A nanobody against an HPt domain-containing protein

The target is an HPt domain-containing protein from Desulfovibrionales: MLGLFETQARERMVQLKAAQAAWDVTAARLCLHSLVNISGAVHAYGMSEQTKALGDAVKNDDRDMAGQLLEALEREVDLVLRQVVVLLAALAKDPASVWDAVLPD

The starting nanobody, numbered sequentially along its chain, is: QVQLVESGGGLVQPRGSLRLSCAASGFIDSIAAISWYRQAPGKEREMVSTILFRLDRTNYSDSVKGRFTISRDNAKNTVYLHMNSLKPEDTAVYYCNALTEDGEPWGQGTQVTVSS

A model of the two together, with the target as the first chain:
């Protein structure tokens, strides 16, 4: 689950940034829907909440707020991804360290 | 780069409660998880509870499940271990440990003693 999360999150962020740069609302909303599902599946609820807030700004055609929220979401996704890498490495080296908290569903 | 300071230990009667604090400083954005461990005299150090920072998950060892609660105060960069229904076998030095991008620093420990 966490490895799939990394691949999907990176791809959707690239697609979201392109959609928002072109203000392609339909494409942006599809990317955001995917990001909500991806983040929820790994319990990254901070990321999920920011994704939903950006979705609201896009639906309301608030381009300035959407721009600000995209920057914040990028930072959050980067932090989540870096922490996933750290957690997987710790699990591989010592399965007893944080295993119950990281184990996939 | 991350420093951890534990506090809140002390002497308590059986069935009592304590709250331990683990205050984090330095490059706190690098923290992926904070864990509480404990070590009783003559025993190996054991994991008590872990909280993940960005994945919003927690776990507990079987020996403390239902009695201890781990929580986080993001504004204070502090993780708490709420210990209830304490037993003499909970007597130990409690350490916090951070799993970070740059290493796994430990705090210096705080003594919890549950009197008989």
């Amino acid at each position: 689950m966490l490895g799939l999360f990394e691949t999907q999150a990176r791809e959707r962020m690239v697609q979201l940034k392109a959609a928002q740069a072109a203000w392609d609302v339909t494409a942006a909303r599809l990317c955001l829907h995917s990001l909500v599902n991806i983040s929820g599946a790994v319990h990254a609820y901070g990321m999920s909440e920011q994704t939903k807030a950006l979705g609201d700004a896009v639906k309301n055609d608030d381009r300035d707020m959407a721009g600000q929220l995209l920057e914040a979401l990028e930072r959050e996704v980067d932090l989540v991804l870096r922490q996933v890498v750290v957690l997987l490495a710790a699990l591989a080296k010592d399965p007893a360290s944080v295993w119950d908290a990281v184990l996939p569903d | 780069q991350v420093q951890l300071v534990e506090s809140g230990g002390g002497l308590v009667q059986p069935r009592g409660s304590l709250r331990l604090s683990c205050a984090a400083s330095g490059f706190i954005d690098s923290i992926a998880a904070i864990s509480w461990y404990r070590q009783a005299p003559g025993k190996e150090r054991e994991m008590v509870s872990t909280i993940l920072f960005r994945l919003d998950r927690t776990n507990y060892s079987d020996s403390v499940k239902g009695r201890f609660t781990i929580s986080r105060d993001n504004a204070k960069n502090t993780v708490y271990l709420h210990m209830n229904s304490l037993k003499p076998e909970d007597t130990a030095v409690y350490y916090c440990n951070a799993l970070t991008e740059d290493g796994e620093p430990w705090g210096q420990g705080t003594q919890v003693t549950v009197s008989s």

All structures and changes in binding described here are computed predictions, and none has been confirmed by measurement.

Step 1. We begin with A32V in CDR1, where the alanine rests against the target's Q83, V86 and L87. The modelled interaction gets weaker, so we keep the starting design as the parent. The variant cannot be placed reliably, but a branched side chain may be awkward in this spot as the interface now stands.

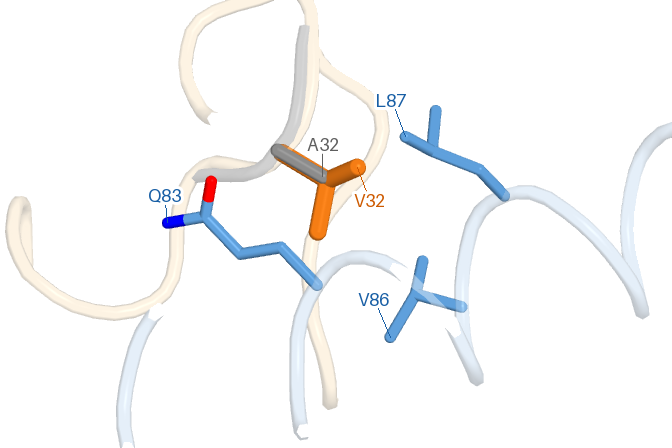
A32V laid onto the parent's pose, with the old side chain gray, the new one orange, and the target's Q83, V86 and L87 blue. Each close-up shows one of several predicted models, with close polar atoms joined by dashes; the description keeps to bonds found in a majority of the models.

Step 2. A32G removes the methyl group that meets those same target residues. This time the modelled interaction becomes much weaker, and the alanine stays. No trustworthy pose emerges, though losing a nonpolar contact and loosening the loop could both contribute.

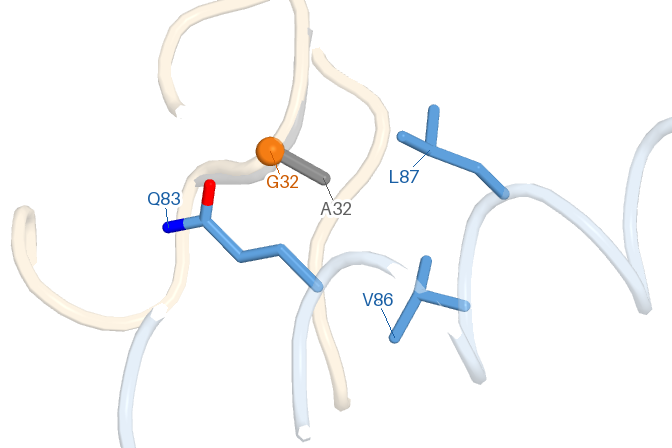
A32G laid onto the parent's pose, beside the target's Q83, V86 and L87.

Step 3. D56S/R57M changes CDR2. D56 touches the target's Y45 and hydrogen-bonds to its backbone, while R57 lies against H43 and A101 and bonds to the backbone of A101 and L103. The modelled interaction is essentially unchanged, and neither mutation is kept. The pose shifts, with S56 bonding to the target's backbone at H43 and V102, and M57 meeting W99 and D100. One set of contacts seems to substitute for another.

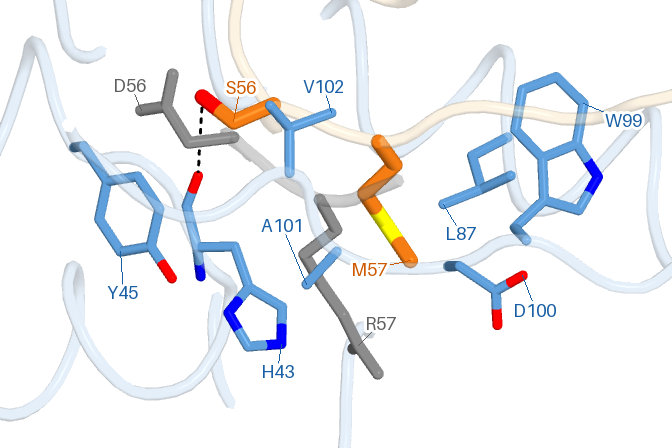
D56S/R57M with the target's H43, Y45, L87 and W99 through V102.

Step 4. In CDR3, E101R replaces a glutamate that touches the target's V86 and forms a salt bridge with R82. We get a weaker modelled interaction and retain the glutamate. The variant's position is uncertain, but facing one positive charge with another is a plausible cost.

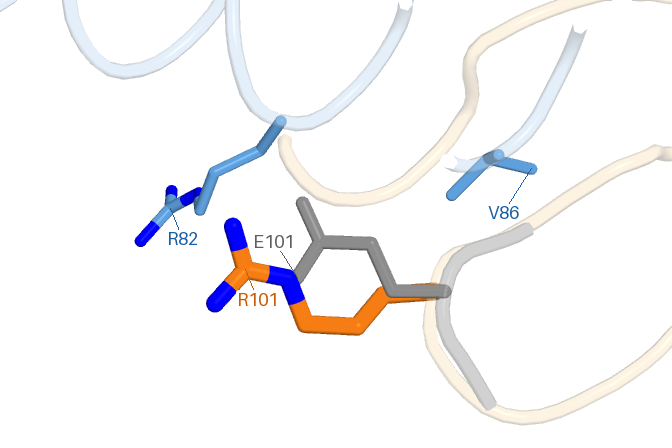
E101R laid onto the parent's pose, near the target's R82 and V86.

Step 5. N59R lengthens a CDR2 residue that touches the target's D100. The modelled interaction gets much stronger, and this design becomes the parent. R59 lies along the target's A101 and V102. Its reach and its positive charge near the acidic D100 may both help, although the contacts alone hardly explain so large a gain.

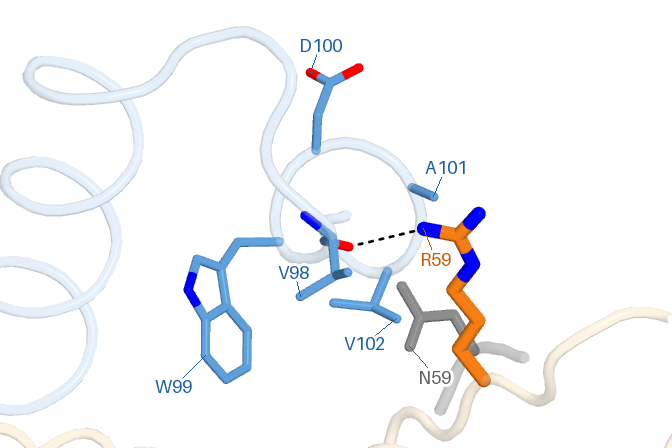
N59R beside the target's V98 through V102.

Step 6. L55F alters a CDR2 leucine nestled among the target's L2, V84 and L87. Little changes in the modelled interaction, so leucine stays. The ring keeps those neighbours and also reaches V42, A44, V80 and P104. Leucine apparently already supplies what this hydrophobic patch rewards.

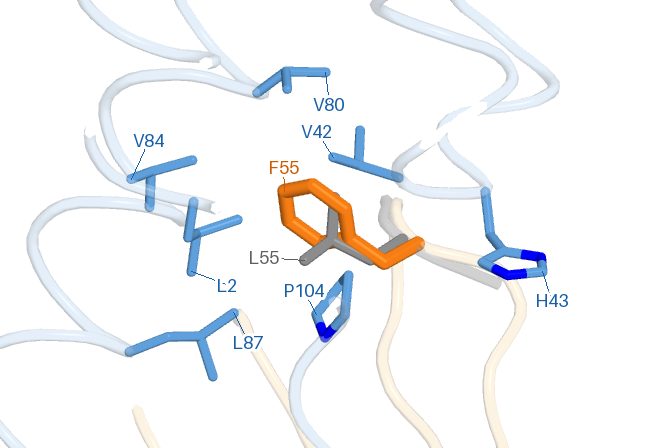
L55F among the target's L2, V42, H43, V80, V84, L87 and P104.

Step 7. Next is L52E/R57K, both in CDR2. L52 touches the target's L87, W99 and V102, and R57 meets H43 and bonds to the backbone of V102. The modelled interaction weakens sharply, and we discard the pair. There is no dependable pose to inspect. Burying a carboxylate among nonpolar residues could be costly, but we cannot separate that from the lysine's effect.

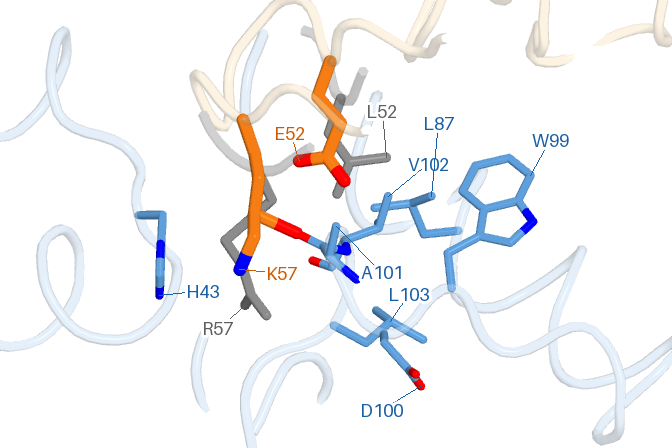
L52E/R57K with the target's H43, L87 and W99 through L103.

Step 8. A32Q puts a long polar side chain where alanine meets the target's Q83, V86 and L87. The result is a much weaker modelled interaction, and the parent stands. Q32 hydrogen-bonds to Q83 and the backbone of L79, but the pose shifts, and the binder's D29 and I31 lose their contacts with L79 and Q83, respectively. The new bonds probably cannot repay the lost nonpolar fit.

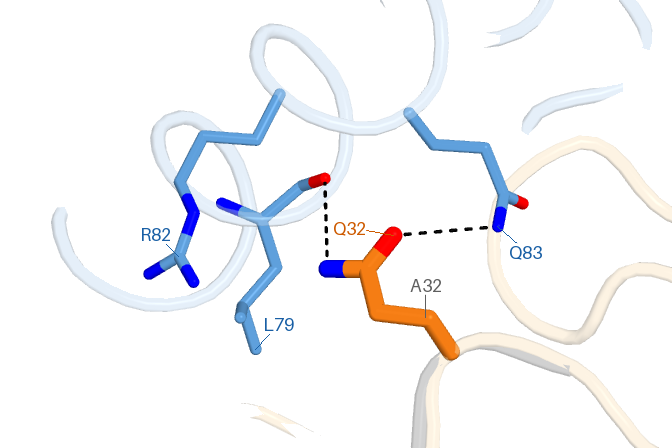
A32Q with the parent laid onto the new pose, near the target's L79, R82 and Q83.

Step 9. L99K changes a CDR3 leucine in contact with the target's V86, A90 and W99. The modelled interaction holds about level, and we keep leucine. K99 touches A90 and V98, while the binder's E104 gains a salt bridge with the target's K93. That bridge may offset the lost packing.

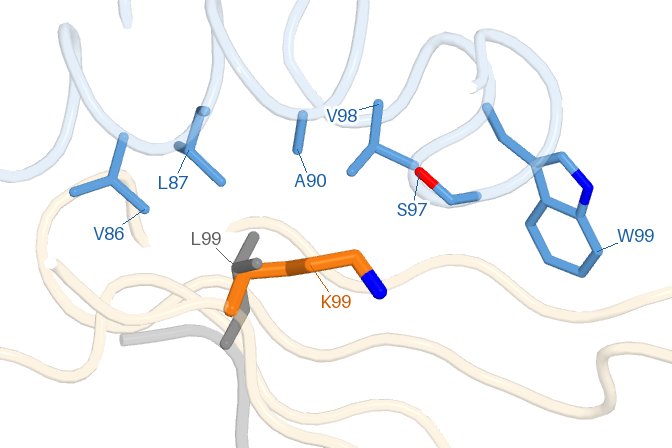
L99K with the target's V86, L87, A90 and S97 through W99.

Step 10. R54L replaces a CDR2 arginine that runs along the target's L79, V80 and Q83 and forms a salt bridge with E76. Here the modelled interaction gets weaker, so arginine remains. L54 touches A44 and V80 instead, and the bond from the binder's I31 to Q83 disappears. Leucine likely lacks both the reach and the charge this site favors.

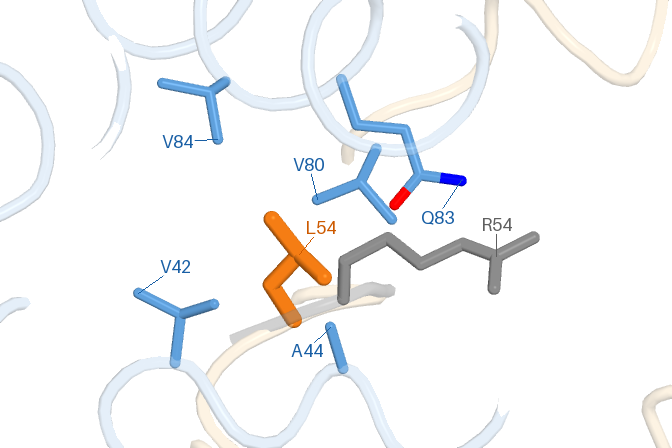
R54L with the parent laid onto the new pose, among the target's V42, A44, V80, Q83 and V84.

Step 11. L52G removes the side chain lying against the target's L87, W99 and V102. The modelled interaction gets stronger, and we carry G52 forward alongside R59. Glycine only grazes V102, but the binder's S35, T50 and R57 gain contacts with the target's W99, A101 and V102, respectively. Removing bulk may let this stretch of the target settle closer.

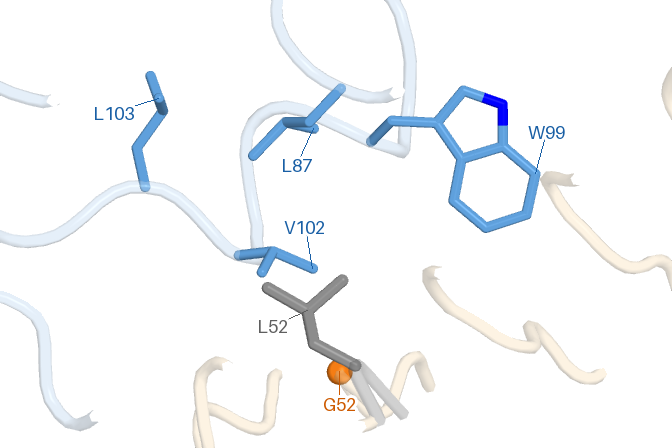
L52G with the target's L87, W99, V102 and L103.

Step 12. We turn to L55Y, where the leucine now touches the target's L2, V42 and V84. A much weaker modelled interaction leaves the parent in place. The variant has no reliable pose. Tyrosine's hydroxyl may suit this nonpolar site poorly, though phenylalanine was tolerated in a different parent, so the comparison is imperfect.

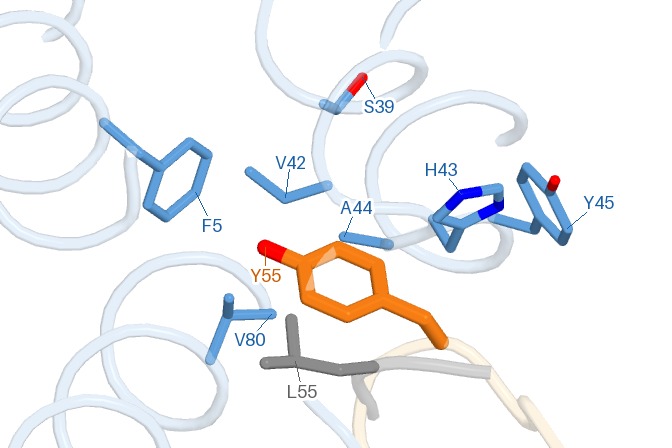
L55Y laid onto the parent's pose, with the target's F5, S39, V42 through Y45, and V80.

Step 13. A33L/R57G spans CDR1 and CDR2. A33 touches the target's W99, while R57 lies against H43 and V102, bonds to the backbone of L103 and forms a salt bridge with D105. The modelled interaction gets far weaker, and both mutations are dropped. L33 meets L87 instead, G57 scarcely reaches the target, and the binder's R59 loses a salt bridge that it makes with the target's D100 in the parent. Either mutation could be responsible.

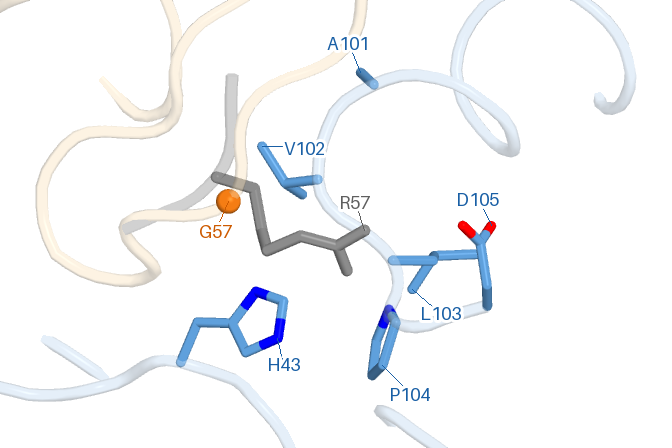
R57G beside the target's H43 and A101 through D105.

Step 14. L55W enlarges the residue facing the target's L2, V42 and V84. With it the modelled interaction weakens greatly, and leucine is retained. W55 reaches H43, L87, L103 and P104 and bonds to the backbone of V42, but the binder's R54 loses its packing against E76 and L79. The bulky ring seems to gain contacts at its neighbour's expense.

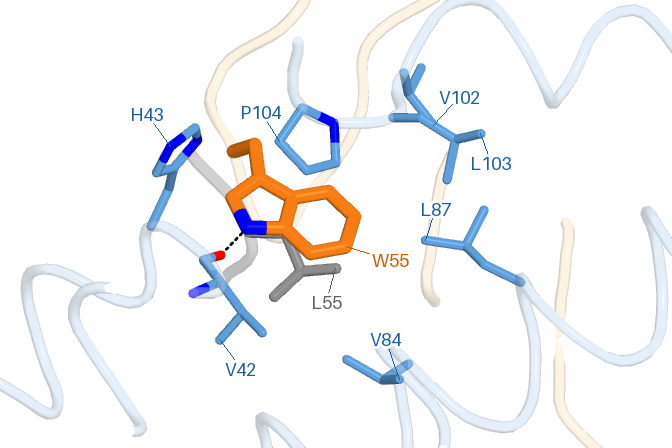
L55W among the target's V42, H43, V84, L87 and V102 through P104.

Step 15. R57S/E101W replaces two charged residues. R57 touches the target's H43 and V102, bonds to L103 and pairs with D105, while E101 touches V86 and pairs with R82. The modelled interaction comes out much weaker, so we keep the parent. No convincing pose is found. Giving up both charge pairings is a plausible cause, but the share of each mutation is unknown.

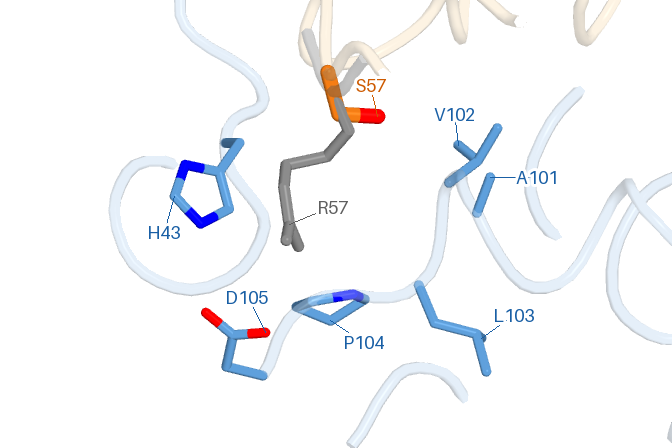
R57S laid onto the parent's pose, near the target's H43 and A101 through D105.

Step 16. Now we take A32V/D56Q. A32 touches the target's Q83 and V86, while D56 rests against Y45 and bonds to the backbone of H43 and Y45. The modelled interaction strengthens, and both mutations join the parent. V32 keeps alanine's partners, and Q56 keeps the H43 bond and Y45 packing but loses the bond to Y45, so the contacts do not explain the gain. Valine alone was unfavorable in step 1, which suggests either that the altered interface now accommodates it or that Q56 outweighs its cost.

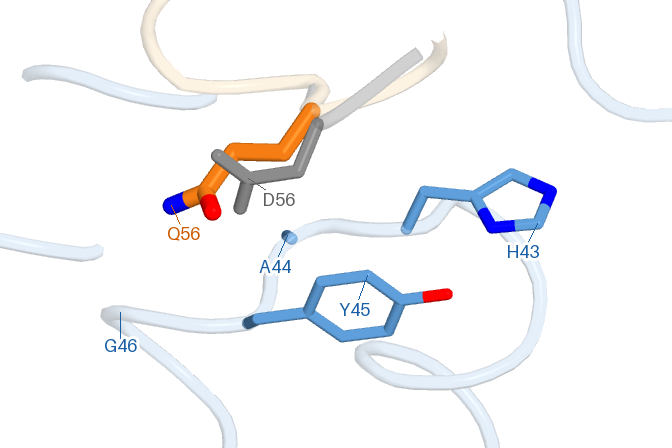
D56Q beside the target's H43, A44, Y45 and G46.

Step 17. L55S puts a small polar residue where leucine meets the target's L2, V42, V84 and V102. The modelled interaction becomes far weaker, and leucine stays. S55 touches only H43, while the binder's R54 and Q56 lose their backbone bonds to the target's Q83 and H43. Leaving the hydrophobic patch unfilled probably unsettles the surrounding loop.

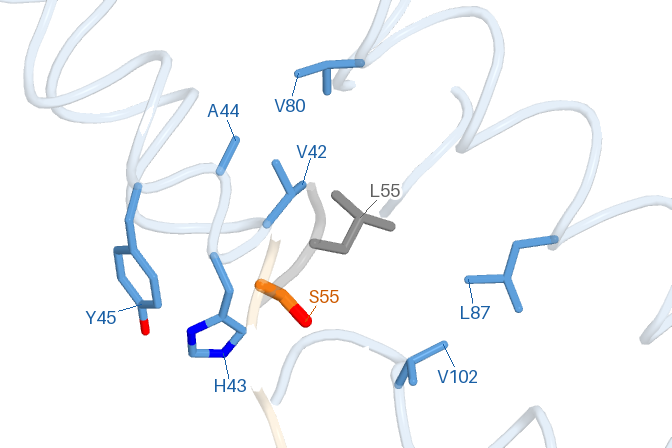
L55S with the target's V42 through Y45, V80, L87 and V102.

The best design carries A32V/L52G/D56Q/N59R, with a confidently predicted interface and a much stronger modelled interaction than at the start: QVQLVESGGGLVQPRGSLRLSCAASGFIDSIVAISWYRQAPGKEREMVSTIGFRLQRTRYSDSVKGRFTISRDNAKNTVYLHMNSLKPEDTAVYYCNALTEDGEPWGQGTQVTVSS

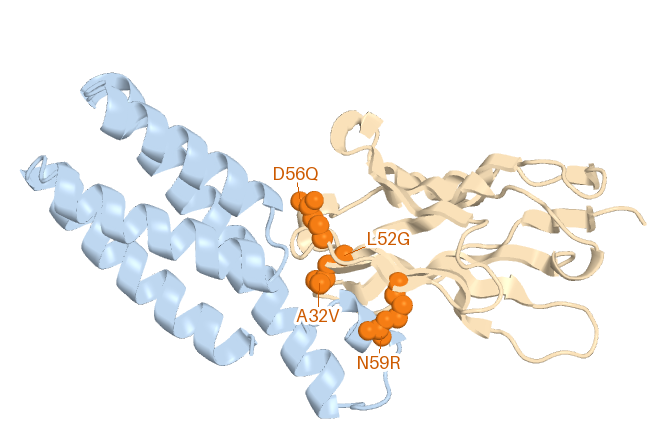
The final complex, with the target pale blue, the binder pale orange, and the side chains that differ from the start as orange spheres.

So what does this target want? The predictions favor a binder whose CDR2 carries much of the interface. Position 55 calls for a medium-sized hydrophobic residue against the target's L2, V42 and V84. Leucine works and phenylalanine was tolerated, whereas tyrosine, tryptophan and serine are best avoided.

They also favor long, positive side chains facing the target's acidic residues: R54 at E76, R59 at D100 and, less certainly, R57 at D105, since position 57 was never changed alone. Glycine is preferred to leucine at 52, apparently making room for the target's W99 through V102. The target's W99 ends up surrounded by the binder's A33, S35, T50, N97, L99 and E104.

Along the target's helix bearing Q83 and V86, the models prefer a small nonpolar residue at binder position 32 over glycine or glutamine, with valine supported only alongside Q56 in the later design. Position 99 accepts leucine or lysine. At 101 they favor glutamate over arginine near the target's R82, although the final model shows it touching only V86. Throughout, the predictions favor side chains that leave their neighbours well seated over those that simply add contacts.